The target is an FMN-binding domain-containing protein from Bacillota, or possibly a single domain of it.

Target sequence: MSKKLVTVSLIATLLLSGCGNKNAAPKNNKAANENSAPAATEVAYKDGEYTKDSEPDKYGGYMTATVTVKDGKITDAKLVLYNGDGSEKDENYGKENGEIKNQEMYDKAQASLEGAKDYPKQLVEKQDITKVDSVTGATQNHDAYVELVSKMLEDAKAEK

Its site combined an N-terminal helix, several loops and a later helix. The starting design, a 76-residue minibinder, met this surface with two helices.

Starting sequence: GPFTEEQREEIRRIIEELQRRIREAIRILKAMPEIIREHPDGEGAAELREAIAEAQSIIGSYQYAMFLLDFLLEDN

A model of the two together, with the target as the first chain:
């Protein structure tokens, strides 16, 4: 209990020391959640290589998904996860200043990166973004990937 | 022990303020490389690059803080 409260107090102190501009306009926008689209098992995507960045997540990070379509099939998929500063998330994700300050938190951060490696592989195997299953410890990355690739693939078949 | 509801609400307020500051810092950082690209030999470019690096470090600290607060909320 007290260690957790001390931690929260230290973070609140960081806000006080780091604030040069505190004009906070209230913002309370929420993006509406969309329901999952019906399964379209026979969907012909236009051949090409598609790349799209996600919106920033609540930590300021984002992801870049690349999907390659050849002969109407997804033949390759890539996913890169970025910190808010534009650097790629790596072995330091979950550290503070290069040090592991909380081992359980660090393990969760790393598991989220490891689990996310599975999503482009599943997409290629299953050919259907709606069938990409969440990996334990990488649920937030799963939801972001599904949303991002769903929007990307809508663009890939929007040509009429 | 678990956090009280008052404590949880205070933690959420801290997270919201960190999010606001992170988004503002990221917006500013995205604009700075454009300025350098338009004026690569301009006076003060080296200082601007140093300011970018310092801001990236501050952004990293705020990201870590939010991750830790969310982690603590999930465990309580």
């Amino acid at each position: 209990m007290s260690k957790k409260l001390v931690t929260v107090s230290l973070i609140a102190t960081l806000l006080l020391s780091g604030c040069g501009n505190k004009n906070a306009a209230p913002k309370n926008n929420k993006a509406a959640n969309e329901n999952s689209a019906p399964a379209a098992t026979e969907v012909a995507y236009k051949d090409g290589e598609y790349t799209k960045d996600s919106e920033p997540d609540k930590y300021g990070g984002y992801m870049t998904a690349t999907v390659t379509v050849k002969d109407g099939k997804i033949t390759d998929a890539k996913l890169v996860l970025y910190n808010g500063d534009g650097s790629e998330k790596d072995e330091n994700y979950g550290k503070e200043n290069g040090e592991i300050k909380n081992q359980e938190m660090y393990d969760k951060a790393q598991a989220s990166l490891e689990g996310a490696k599975d999503y482009p592989k599943q997409l290629v195997e299953k050919q259907d973004i709606t069938k990409v299953d969440s990996v334990t410890g990488a649920t937030q990355n799963h939801d972001a990937y599904v949303e991002l690739v769903s929007k990307m693939l809508e663009d890939a078949k929007a040509e009429k | 022990g678990p956090f009280t509801e008052e404590q949880r609400e205070e933690i959420r307020r801290i997270i919201e303020e960190l999010q606001r500051r992170i988004r503002e810092a990221i917006r500013i950082l995205k604009a700075m490389p454009e300025i350098i690209r338009e004026h690569p030999d301009g006076e003060g470019a080296a200082e601007l690059r140093e300011a970018i690096a310092e801001a990236q470090s501050i952004i990293g600290s705020y990201q870590y803080a939010m991750f830790l607060l969310d982690f603590l909320l999930e465990d309580n």

On the target, the N-terminal helix presented K4, T7, V8 and I11, the loops supplied K58 to G60, N83 to D85 and Y93 to E96, and the later helix added E104, M105, K108 and A109. All structures and outcomes here were computed, so each verdict reflects a prediction about the interface and not a measured affinity. Each round mutated the working design, the best so far, and was judged against it. Mutations were carried forward only where stated.

## Round 1: Positions 1, 21 and 71

G1→L/R21→V/F71→G came out far behind in the prediction. Binder F71 had lain against target E104, M105 and K108, and binder R21 had hydrogen-bonded to the backbone of target L15, while G1 had no regular partner. Glycine removes the whole aromatic ring and tends to destabilize a helix, a plausible cause, but the variant could not be placed reliably and no mutation was isolated.

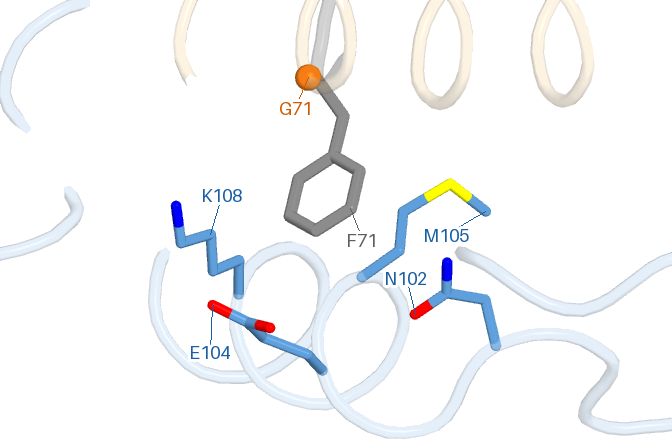
F71→G overlaid on the earlier pose, with the old side chain gray, the new residue orange, and target N102, E104, M105 and K108 blue. The close-ups each come from a single predicted structure, whose polar contacts are dashed; the text counts only contacts that most of the models share.

## Round 2: Positions 64 and 66

With Y64→R/M66→W, the modelled interaction got much weaker. Binder Y64 had covered target K95, E96 and M105, and binder M66 had rested on target Y59. No dependable binding arrangement emerged. Arginine may have been a poor substitute for a flat ring, or tryptophan too bulky for the space methionine filled.

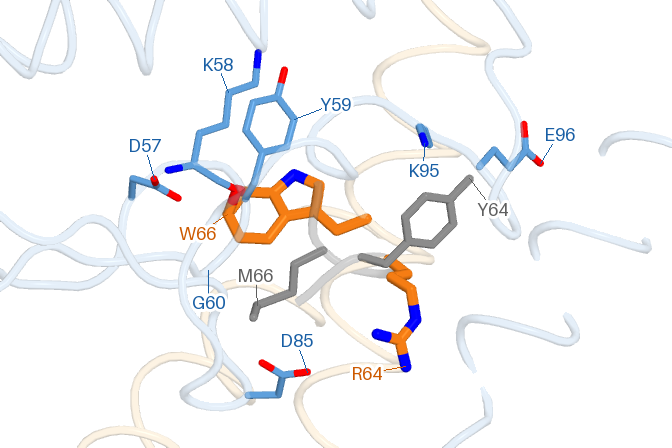
Y64→R/M66→W near target K58, Y59, K95 and E96.

## Round 3: Positions 23, 70 and 71

R23→Y/D70→I/F71→V also fell far behind in the prediction. Binder D70 had formed a salt bridge with target K58 and a hydrogen bond to target Y59, neither possible for an isoleucine side chain. Valine offered much less surface than F71, while R23 had made no consistent contact. The variant's placement was uncertain, leaving its own contacts unknown.

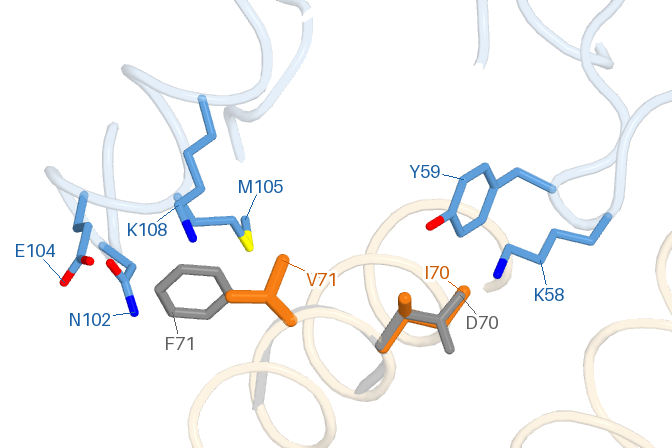
D70→I/F71→V overlaid on the earlier pose, with target K58, Y59, E104, M105 and K108.

## Round 4: Position 67

F67→M made the modelled interaction much stronger and entered the working design. Phenylalanine had touched target Y59, M105 and A109, whereas methionine lay against target Y59 and Y93. Its flexible, sulfur-containing chain packs well against aromatic rings and probably fitted this spot better than a rigid ring did.

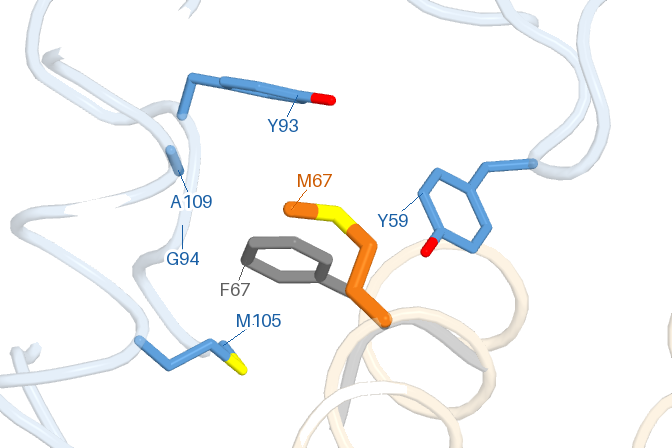
F67→M with target Y59, Y93, M105 and A109, the old binder overlaid on the new pose.

## Round 5: Positions 21, 22 and 65

R21→E/I22→N/A65→D came out ahead in the prediction, and all three were kept. In the preceding model, binder R21 and A65 no longer had regular partners, and I22 only grazed target Y59. Now E21 hydrogen-bonded to the backbone of target S2 and touched target L5, while N22 hydrogen-bonded to the backbone of target Y59. Binder D65 formed a salt bridge with target K4, though close to the like-charged target E96.

The binder also shifted, bringing its E24, I28 and I35 against target L5, V8 and C19, respectively. Both the polar bonds and the added packing may have helped, so the credit belongs to the set.

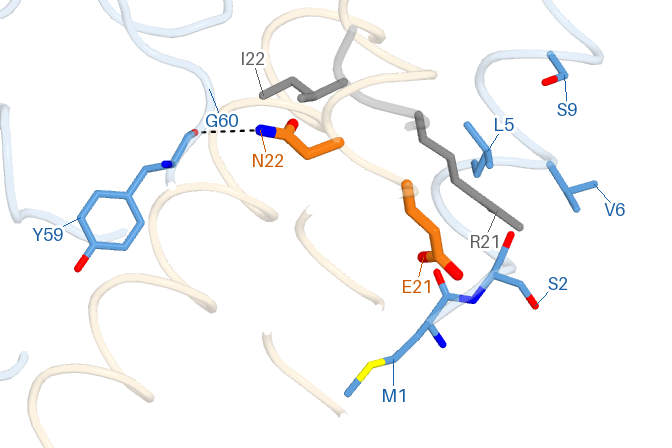
R21→E/I22→N with target S2, L5, Y59 and G60.

## Round 6: Positions 18 and 24

The modelled interaction weakened with L18→M/E24→V. Neither residue at binder position 18 engaged the target steadily, but valine lost the contact E24 had made with target L5, perhaps for lack of reach. Binder I28 and E54 also parted from target V8 and I11, and binder Y62 lost a hydrogen bond to the target L5 backbone.

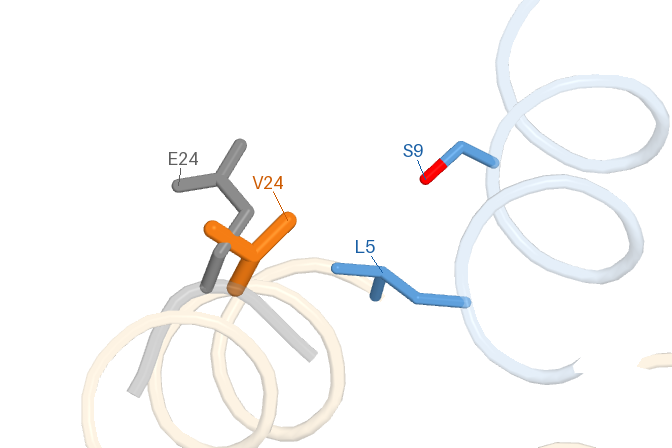
E24→V with target L5 and S9.

## Round 7: Positions 24 and 39

E24→D/H39→D left the prediction about level. The shorter D24 only brushed target L5, and D39 gave up histidine's faint contact with target C19 and G20. Binder I35 also left target C19, suggesting that these contacts mattered little.

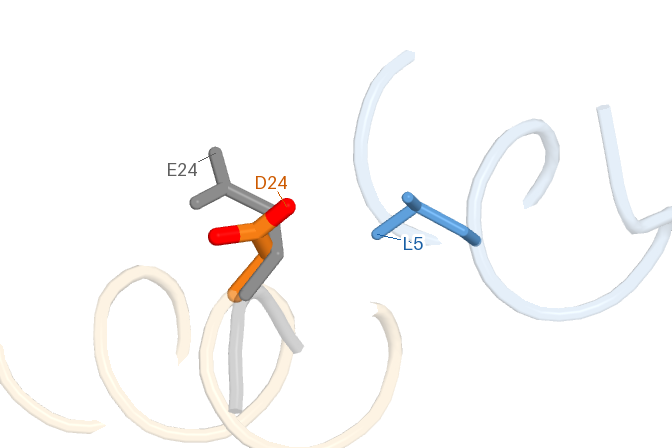
E24→D beside target L5.

## Round 8: Positions 39, 59 and 70

After H39→F/I59→V/D70→L, the modelled interaction was essentially unchanged. Binder F39 found no lasting partner, and V59 stayed on target G84 and D85. Leucine gave up the salt bridge and hydrogen bond of D70 but still lay against target K58 and Y59, so packing may have sufficed there. Binder Q63 gained a hydrogen bond to the target backbone as N22 lost one.

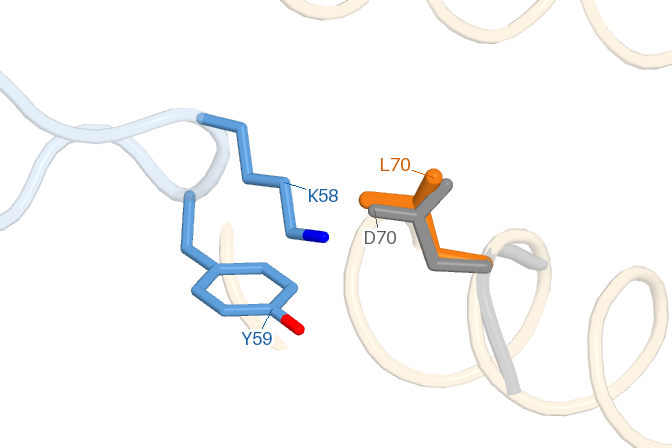
D70→L with target K58 and Y59, the old binder overlaid on the new pose.

## Round 9: Positions 21, 61 and 75

E21→K/S61→T/D75→P finished far behind in the prediction. The hydrogen bonds from binder E21 and S61 to target S2 and K4 disappeared. The binder shifted, and its Q19 and N22 lost their bonds to the target backbone, although its Y62 and Q63 found new contacts. Charge reversal near the target's lysine-rich N-terminus, threonine's branching or proline's constraint on the helix end could each have contributed.

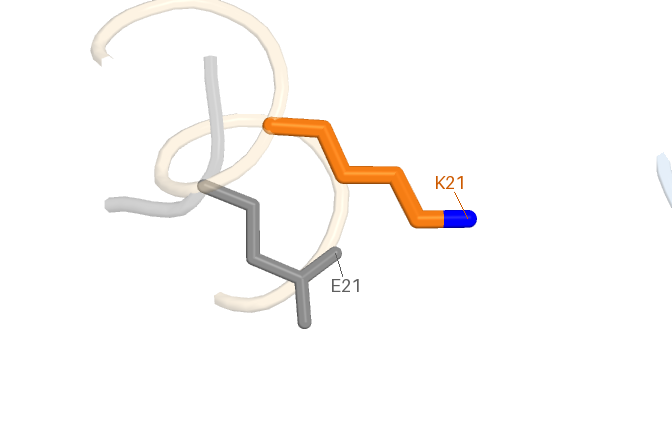
E21→K, the old binder overlaid on the new pose, with no target residue near enough to show.

## Round 10: Positions 58 and 75

I58→V/D75→N made no clear difference to the prediction. Valine lost touch with target T7 but retained target K4 and V8. Asparagine removed a negative charge near target E104 and only skimmed that residue and target K108.

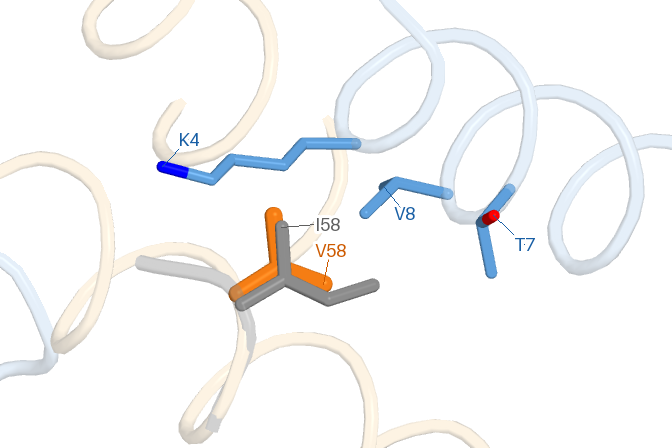
I58→V with target K4, T7 and V8.

## Round 11: Positions 24, 58 and 63

E24→M/I58→S/Q63→L gave a weaker modelled interaction. Binder M24 and S58 both lost hold of the target's N-terminal helix, and L63 traded glutamine's hydrogen bond to target N83 for packing against target Y59 and Y93. The binder moved and shed further contacts. Serine may have been too small and polar where valine had sufficed, though the other mutations could share the blame.

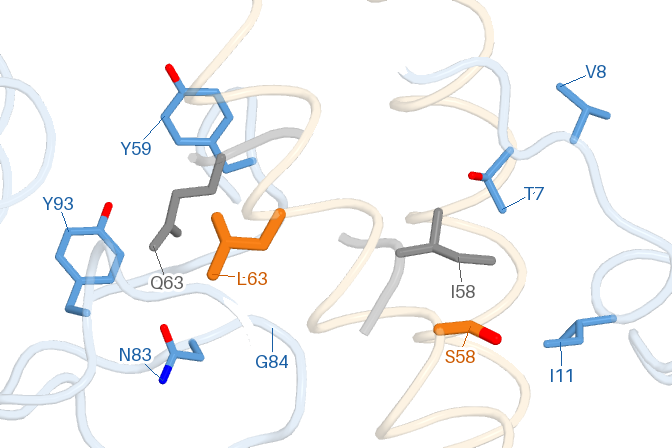
I58→S/Q63→L with target T7, V8, Y59, N83 and Y93.

## Round 12: Position 75

D75→N alone roughly tied with the working design in the prediction. It again removed the like charge beside target E104, while binder F71 lost contact with target K108. Any repulsion there appeared to cost little.

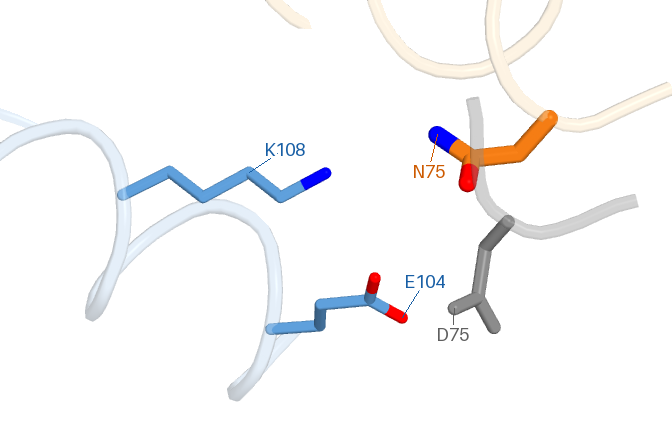
D75→N near target E104 and K108.

## Round 13: Position 68

The modelled interaction held steady with L68→F. Both side chains rested on target M105, and the larger ring found no additional partner.

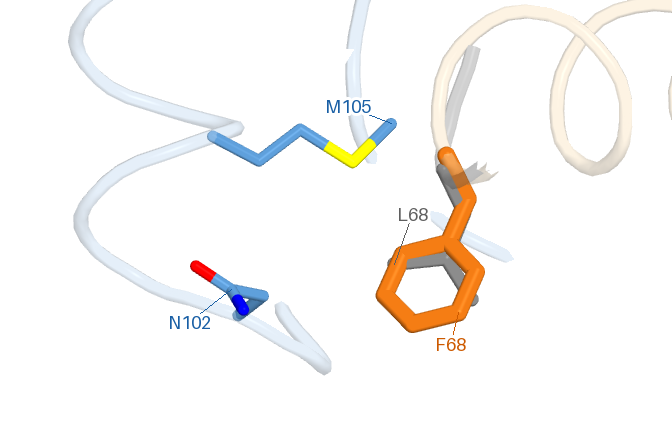
L68→F with target N102 and M105.

## Round 14: Positions 56 and 71

Q56→K/F71→W came out about even in the prediction. Lysine, like glutamine, lay against target D85. Tryptophan kept target N102, E104 and M105 but not K108, suggesting that either aromatic ring could cover this patch.

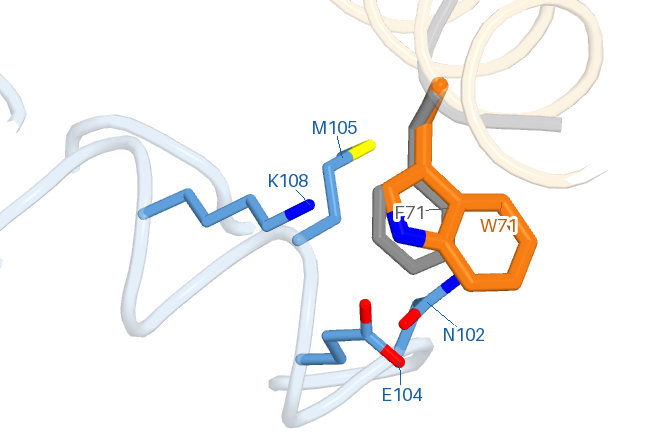
F71→W with target N102, E104, M105 and K108.

## Round 15: Positions 33 and 56

With P33→V/Q56→K, the modelled interaction got stronger, and both mutations joined the working design. The contacts did not explain the gain: binder position 33 had no regular partner before or after, position 56 stayed on target D85, and binder I35, E54 and I58 lost some packing. Lysine complements aspartate's charge, but had brought no net gain in round 14. Replacing proline may have steadied the first helix, although that mutation was never tested alone.

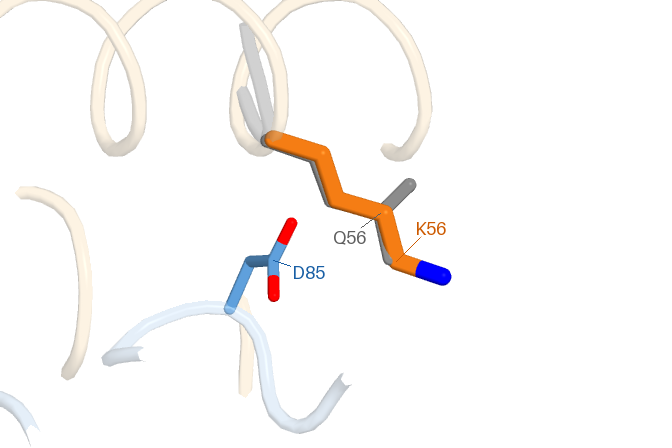
Q56→K beside target D85, the old binder overlaid on the new pose.

## Round 16: Position 3

F3→M left the modelled interaction much as it was. Binder F3 had touched target K4 and L5 in the starting design, but by now neither it nor methionine made lasting contact.

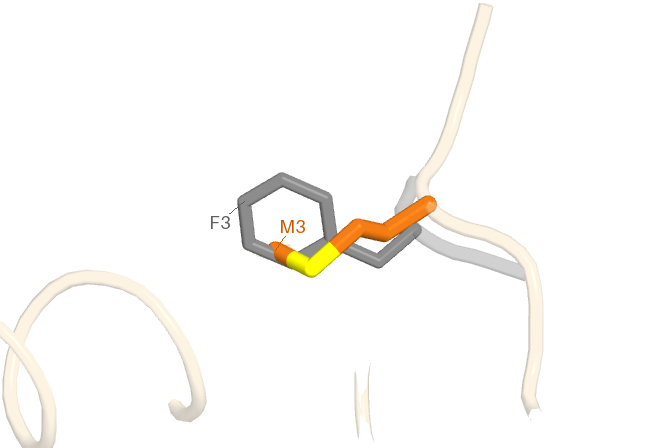
F3→M, the old binder overlaid on the new pose, with no target residue close enough to draw.

## Round 17: Positions 57, 72 and 75

S57→M/L72→Q/D75→A came out neither ahead nor behind in the prediction. Binder positions 57 and 72 lacked consistent partners before and after, and removing the charge near target E104 again brought no evident benefit.

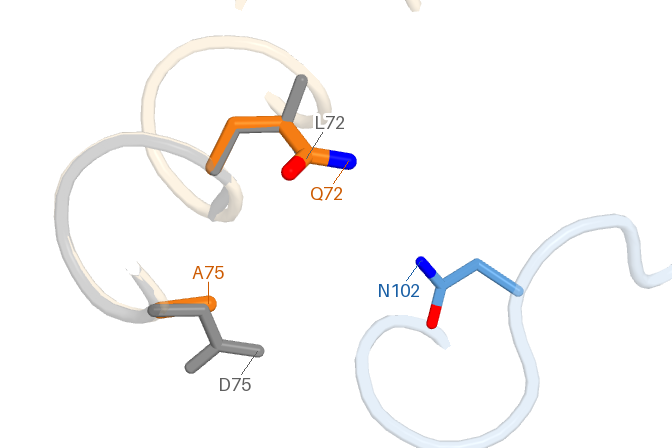
L72→Q/D75→A with target N102, the old binder overlaid on the new pose.

## The final design

The design from round 15 was the best overall, far ahead of the start in the prediction and with a confidently modelled interface. It carried R21→E/I22→N/P33→V/Q56→K/A65→D/F67→M.

Final sequence: GPFTEEQREEIRRIIEELQRENREAIRILKAMVEIIREHPDGEGAAELREAIAEAKSIIGSYQYDMMLLDFLLEDN

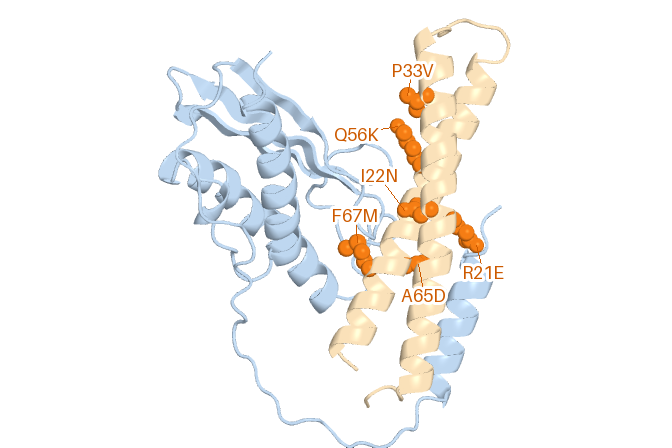
The final complex, with the target pale blue, the binder pale orange and side chains that differ from the start as orange spheres.

## What the target favored

The predictions favored a hydrophobic face on the binder's second helix. The clearest evidence was for flexible methionine over phenylalanine at position 67, against target Y59 and Y93. Around it, binder M66 met target Y59, while Y64, L68 and F71 gathered on target M105. Position 68 accepted leucine or phenylalanine, position 71 phenylalanine or tryptophan, and positions 58 and 59 isoleucine or valine.

Polar side chains bordered this face in the favored model. Binder Q19 and N22 bonded to the backbone of target K58 and Y59, S61 to target K4, and Q63 to target N83, while K56 lay against target D85. Binder E21 ended in a salt bridge with target K3, whereas D65 no longer bridged to target K4. Binder D70 paired with target K58, though leucine was tolerated there.

The predictions disfavored variants that shrank binder position 71, combined arginine at 64 with tryptophan at 66, or combined lysine at 21 with threonine at 61 and proline at 75. Smaller setbacks accompanied hydrophobic residues at 24, serine at 58 and leucine at 63. All of these came from grouped mutations, so they are best read as cautions against losing aromatic coverage or well-placed polar contacts.